# Minibinder design against a DUF2262 domain-containing protein

The target is a DUF2262 domain-containing protein from Gimesia.

Target sequence: MTRNNITSNLCGELKWYSDHECWGGFVSINQSDIPITVIPEEGDDSVAQDYVDKLLEDLLEYEYSFREYITKSLLPIYNDEWHHMVDDGPELSDSEFMSRLSLTMIQIVFGNLNSPDQKEWYGEFIYNPDDMFTEHHVSLFC

Starting minibinder: MKIIPASEENKKLMELLKSKPEDMTEEERHDRIIDLYFANAERNRKIIEEYGYEAAGIFVLKGEQ

All structures and binding outcomes on this page are computational predictions, not measurements.

## 1. p.Asp31Ser

With p.Asp31Ser, in the binder's second helix, predicted binding holds steady. Asp31 forms a salt bridge with target Lys15 and both rests against and hydrogen bonds to target Tyr17. The short, neutral serine only grazes Tyr17. Giving up these polar interactions seems to cost little, perhaps because water competes well for them. The starting design remains the parent sequence.

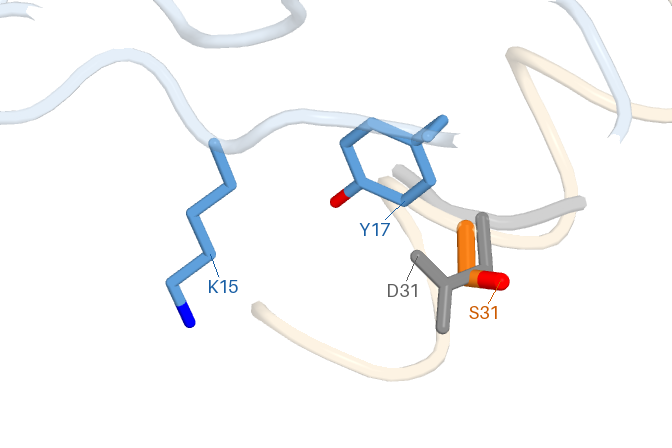
Close-up of p.Asp31Ser, with the old side chain in gray, the new one in orange, and target Lys15 and Tyr17 in blue. Only one of the repeated predictions is pictured each time, with dashes for its possible hydrogen bonds; the text counts only contacts that most of the models share.

## 2. p.Ile33Arg

Versus the parent sequence, the p.Ile33Arg candidate is predicted to be by far the weaker binder. Ile33, in the second helix, makes a nonpolar contact with target Pro35. With arginine there, the binder cannot be placed reliably on the target, so its contacts are unknown. A long, charged side chain plausibly fits poorly on this hydrophobic spot. The mutation is dropped.

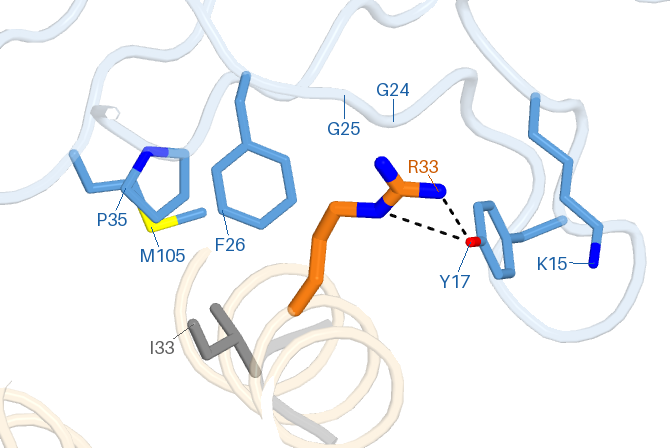
The p.Ile33Arg site, with target residues including Phe26, Pro35 and Met105.

## 3. p.Ile58Val

The binder bearing p.Ile58Val is expected to engage the target about as tightly as the parent sequence does. Position 58 lies in the binder's strand, and isoleucine and valine both sit against target His137. Both are beta-branched and suit a strand, and isoleucine's extra carbon apparently adds little in this arrangement. Ile58 stays.

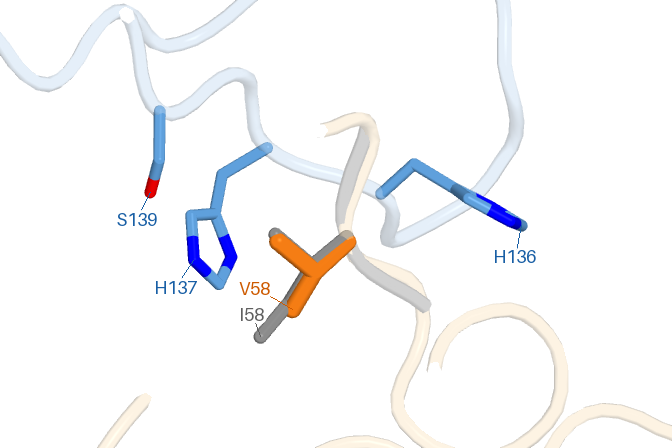
The p.Ile58Val mutation beside target His136, His137 and Ser139.

## 4. p.His30Leu

In the prediction, p.His30Leu appears beneficial to binding. His30, in the second helix, leans on target Phe26, while leucine also covers target Gly24 and Gly25. An aromatic ring next to glycine backbone may be better matched by a nonpolar side chain than by a polar imidazole.

Elsewhere, binder Asn10 and Met14 pick up target His137, and binder Leu17 reaches target Met105. Losses include the salt bridge from binder Asp31 to target Lys15 and the backbone hydrogen bond from binder Gly57 to target His137, so the effect may not be purely local. This candidate becomes the parent sequence.

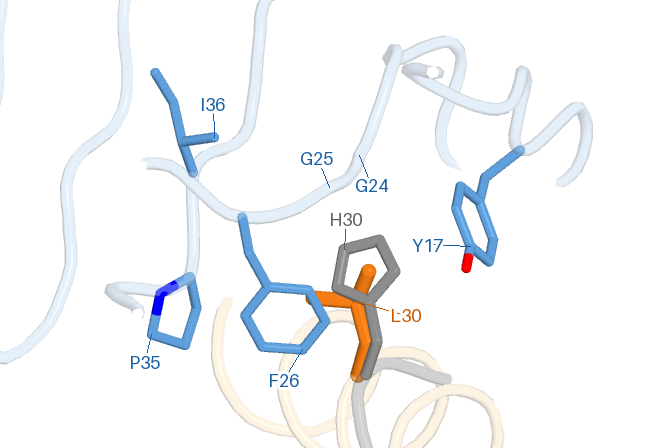
View of p.His30Leu, with target residues including Gly24, Gly25 and Phe26.

## 5. p.Leu61Arg

With p.Leu61Arg, the modelled complex seems more tightly bound. Leu61, in the binder's strand, nestles against target Tyr69, Ile70, Ser73 and Leu74, and its backbone pairs with target Ser139 and Phe141. Arg61 instead makes only a backbone hydrogen bond to Tyr69, while binder Ile58 gains target His136 and binder Lys62 gains target Cys142.

In the resulting design, binder Val60 holds much of the leucine's former site, including the backbone pairing. This suggests that the strand slides by one residue and keeps the hydrophobic surface covered, which could explain why the leucine is dispensable. The mutation is carried forward with p.His30Leu.

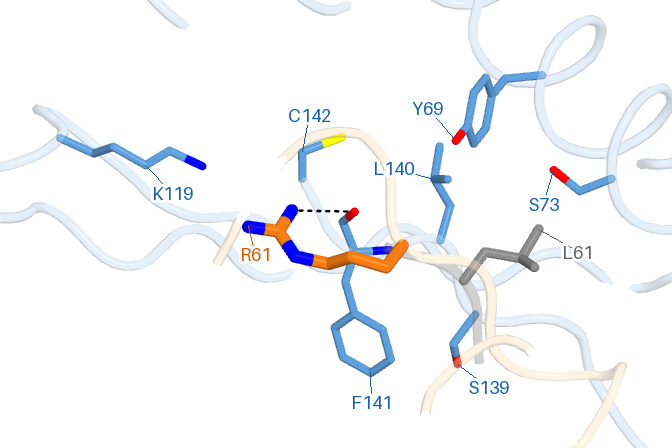
The p.Leu61Arg site, with target residues including Tyr69, Ser73, Ser139 and Phe141.

## 6. p.Met14Arg

With p.Met14Arg, computed binding stays about level. Met14, in the first helix, lies against target His137. Arginine instead rests on target Glu135 and hydrogen bonds to target Asn128 and the backbone of Asp130, Thr134 and Glu135. The cost of desolvating and ordering a flexible, charged side chain may cancel the value of these new bonds. The parent sequence keeps Met14.

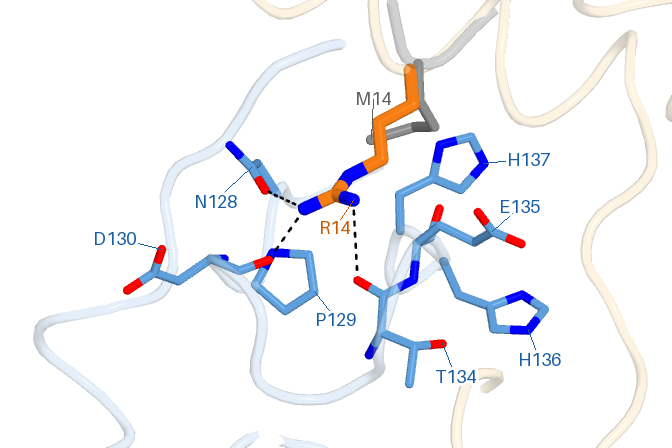
Close-up of p.Met14Arg, with target residues including Asn128, Asp130, Thr134, Glu135 and His137.

## 7. p.Lys11Pro

Compared with the parent sequence, the p.Lys11Pro candidate is expected to be a much weaker binder. Lys11, in the first helix, lies along target Glu135, which proline hardly reaches. The binder also shifts on the target, and its Tyr53 and Phe59 lose target Phe141. Proline lacks the backbone NH needed for helical hydrogen bonding, so a distorted helix is a likely cause. The mutation is not kept.

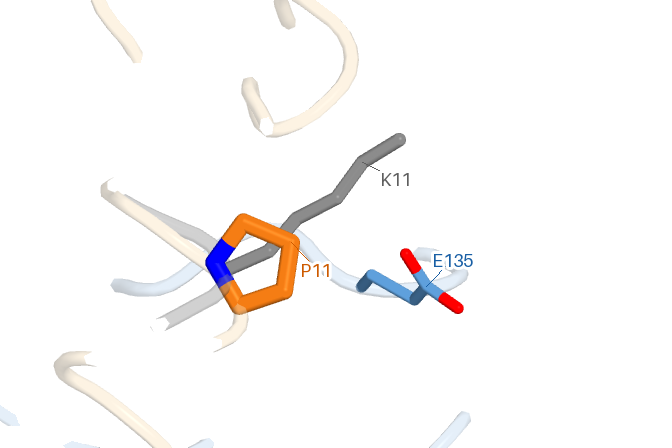
The p.Lys11Pro mutation next to target Glu135.

## 8. p.Arg29Ile

The binder bearing p.Arg29Ile is predicted to engage the target far less tightly than the parent sequence does. Arg29, in the second helix, only brushes target Phe26, and isoleucine has no consistent contact with the target. These direct contacts do not explain so large a drop. Indirect effects may contribute, since binder Glu26 comes close to the similarly negative target Asp33 and binder Asp31 loses its hydrogen bond to target Tyr17. Arg29 is retained.

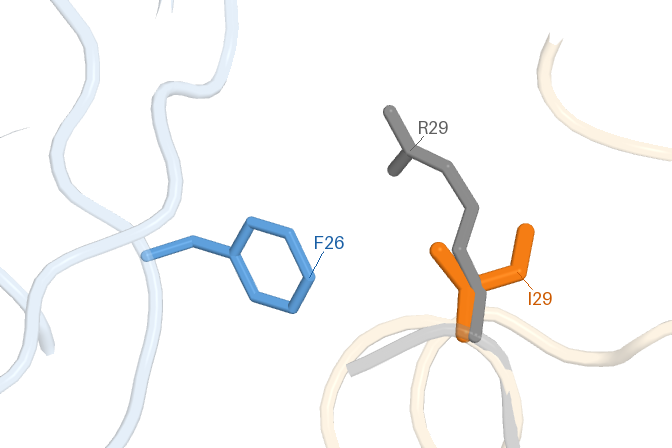
View of p.Arg29Ile with target Phe26.

## 9. p.Asp31Leu

As modelled, p.Asp31Leu appears inconsequential for binding. Leucine keeps this second-helix position in contact with target Tyr17 but cannot form aspartate's hydrogen bond to it. Together with the serine result, this suggests that neither the charge nor the hydrogen bond is essential here. The parent sequence is unchanged.

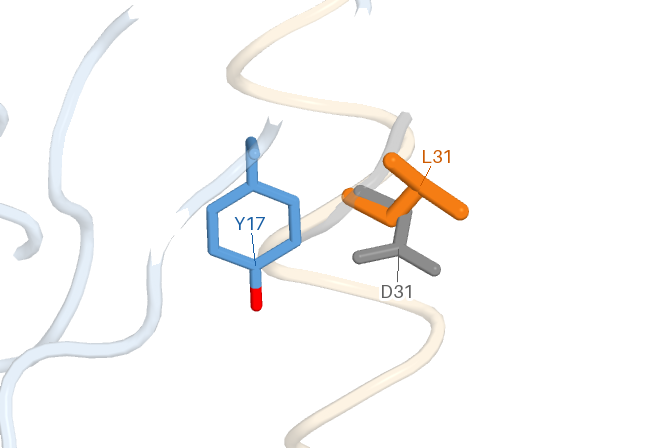
The p.Asp31Leu mutation beside target Tyr17.

## 10. p.Val60Trp

With p.Val60Trp, the predicted complex seems more loosely bound. Val60, in the strand, fits against target Tyr69, Ser73, Leu74 and Leu140, with backbone hydrogen bonds to target Ser139 and Phe141. Tryptophan reaches target Tyr62 and Phe66 but gives up Ser73, Leu74 and the backbone bond to Ser139. The bulky indole probably cannot be accommodated without disturbing the strand pairing. Val60 stays.

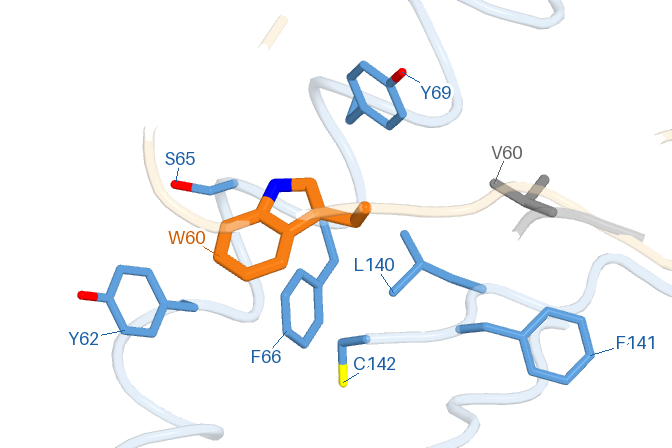
Close-up of p.Val60Trp, with the old binder laid onto the new pose and target residues including Tyr62, Phe66, Tyr69 and Leu140.

## 11. p.Ile33Ala

With p.Ile33Ala, predicted binding weakens sharply. In the current parent sequence, Ile33 reaches from the second helix to target Pro35 and Met105. Alanine loses Pro35 and only skims Met105, and binder Phe38 also parts from target Ile39. Alanine suits a helix well, so missing hydrophobic bulk is a more likely cause than a damaged fold. The candidate is set aside.

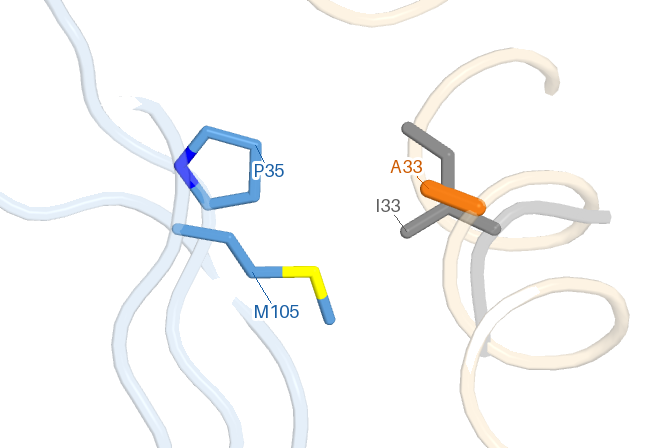
The p.Ile33Ala site with target Pro35 and Met105.

## 12. p.Asp31His

Versus the parent sequence, the p.Asp31His candidate is predicted to be about as good a binder. Histidine stays against target Tyr17 and exchanges aspartate's hydrogen bond to that residue for one to target Asp19. Binder Asp35 also comes near the like-charged Asp19, which could offset a gain, although the simpler reading is that position 31 tolerates varied chemistry. The mutation is not carried forward.

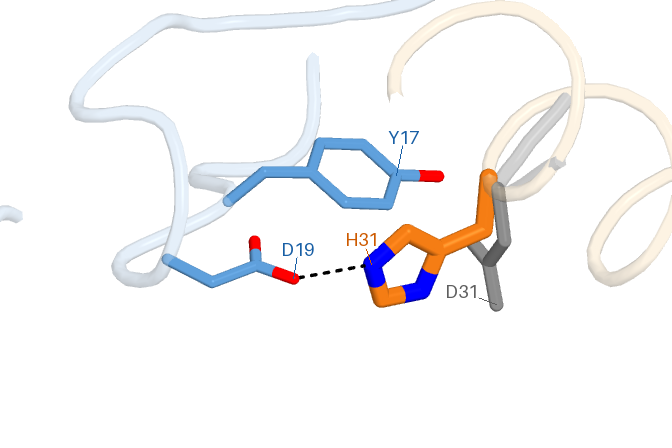
View of p.Asp31His with target Tyr17 and Asp19.

## 13. p.Ile3Tyr

The binder bearing p.Ile3Tyr is computed to hold the target about as tightly as the parent sequence does. Ile3, in the N-terminal loop, touches target Trp82. Tyrosine preserves that contact and adds packing and a hydrogen bond with target His136. However, binder Met1 loses target Ile77 and binder Tyr53 loses target Phe141, so gains and losses may balance. Ile3 is retained.

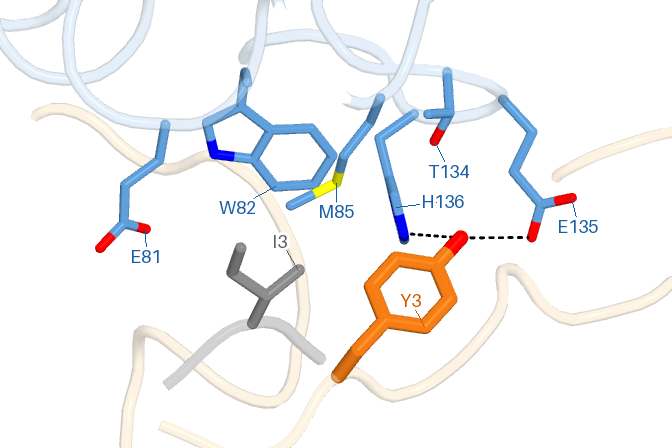
The p.Ile3Tyr site, with target residues including Trp82 and His136.

## 14. p.Ile33Asn

In the prediction, p.Ile33Asn appears highly detrimental to binding. Isoleucine's contacts with target Pro35 and Met105 give way to packing against target Phe26 and Pro35, plus hydrogen bonds to target Thr37 and the backbone of Gly25 and Ile36. The binder sits differently, with its Leu17 leaving target Pro35 and Met105 and its Glu27 losing a salt bridge to target Lys15.

Charged, small and polar replacements all fare much worse than isoleucine, which points to a need for a sizeable nonpolar side chain at this point on the second helix. Ile33 stays.

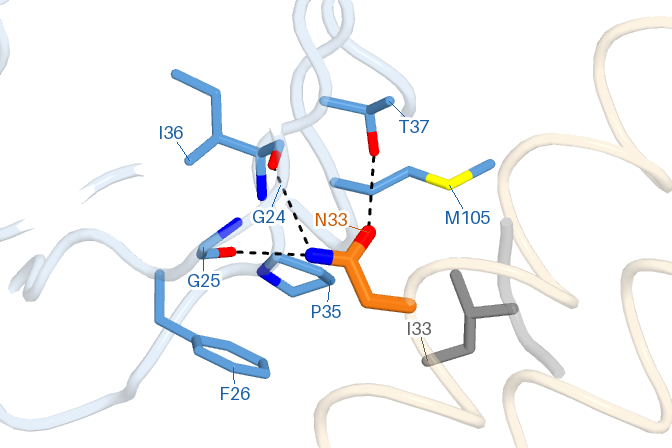
Close-up of p.Ile33Asn, with target residues including Gly25, Phe26, Pro35, Ile36 and Thr37.

## 15. p.Tyr37Lys

With p.Tyr37Lys, the modelled complex seems much more loosely bound. Tyr37, in the second helix, lies across target Met105, Gln107, Glu124 and Ile126, and hydrogen bonds to Gln107 and Glu124. Lysine still touches Met105 and Ile126 and forms a salt bridge with Glu124, but it loses Gln107. A charge pair on a flexible chain seems a poor substitute for a rigid ring that covers nonpolar surface while positioning a hydroxyl. The mutation is dropped.

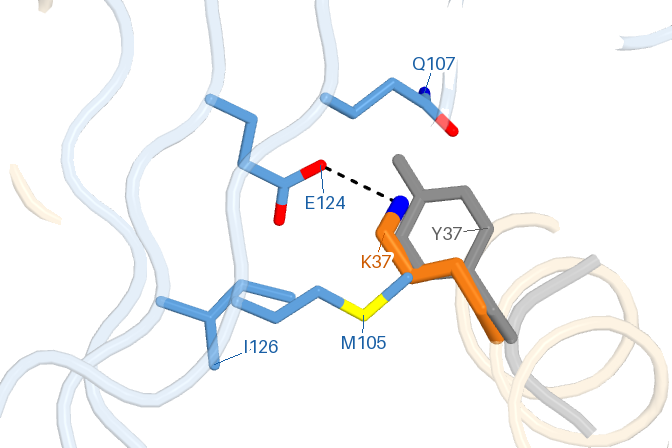
The p.Tyr37Lys mutation among target Met105, Gln107, Glu124 and Ile126.

## 16. p.Asn10Lys

With p.Asn10Lys, predicted binding improves. Asn10, in the first helix, hydrogen bonds to target His137. The longer lysine lies against His137 and hydrogen bonds to target His136, and binder Met14 gains contact with target Glu135 and His136. A closer fit between the helix and this target loop may outweigh losses elsewhere, such as that between binder Leu17 and target Pro35. This candidate becomes the parent sequence.

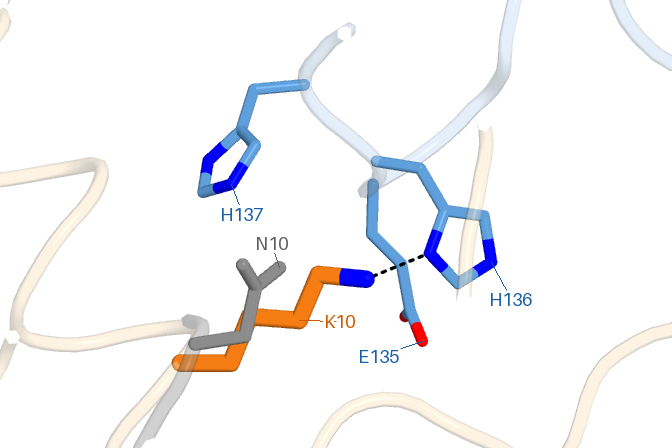
View of p.Asn10Lys with target Glu135, His136 and His137.

## 17. p.Glu26Gln

Against the parent sequence, the p.Glu26Gln candidate is expected to be a roughly equal binder. Glu26, in the second helix, has only marginal contact with target Phe26, whereas glutamine settles against the ring. Binder Leu30 also gains target Tyr17 and Gly24. Neither the added packing nor the removal of charge brings a clear advantage, possibly because the position is peripheral. Glu26 is kept.

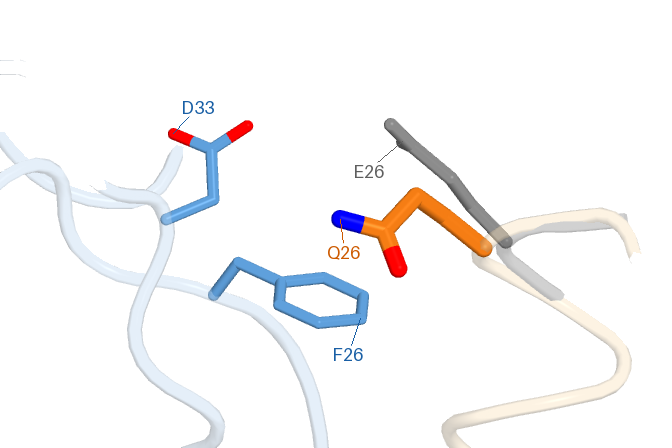
The p.Glu26Gln site with target Phe26 and Asp33.

## Resulting design

The best design combines p.His30Leu, p.Leu61Arg and p.Asn10Lys. It is predicted to bind far better than the starting minibinder, and its interface is modelled with confidence.

Final sequence: MKIIPASEEKKKLMELLKSKPEDMTEEERLDRIIDLYFANAERNRKIIEEYGYEAAGIFVRKGEQ

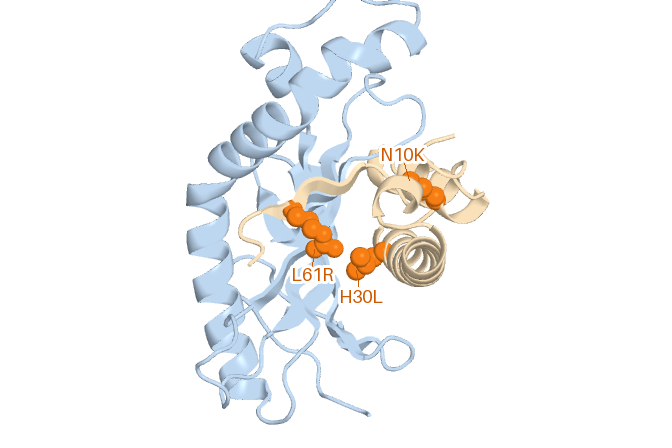
The whole final complex, with the target in pale blue, the binder in pale orange, and the side chains from p.Asn10Lys, p.His30Leu and p.Leu61Arg as orange spheres.

## What the target wants from a binder

The predictions favor a second helix with a largely hydrophobic face. Binder position 33 needs nonpolar bulk, such as isoleucine, against target Pro35 and Met105. Position 37 favors tyrosine, which covers target Met105 and Ile126 while hydrogen bonding to Gln107 and Glu124. At position 30, leucine is preferred to histidine beside target Phe26.

Along the binder's strand, the favored arrangement pairs the backbone with target Ser139 and Phe141. Binder Ile58 then sits against target Leu74, Trp82 and Phe133, a compact Val60 meets target Tyr69 and Leu140, and arginine does better than leucine at position 61. In the first helix, lysine is favored at position 10, where it reaches target His136 and His137.

Binder position 31 is permissive, and the single replacements tried at positions 3, 14, 26 and 58 are neutral, although position 58 is tested only before the apparent strand shift. The predictions argue against proline at helical position 11, isoleucine in place of Arg29, tryptophan at 60, lysine at 37, and small, polar or charged residues at 33. Extra hydrogen bonds or a new salt bridge do not reliably improve predicted binding, especially when they come at the expense of well-fitted hydrophobic packing.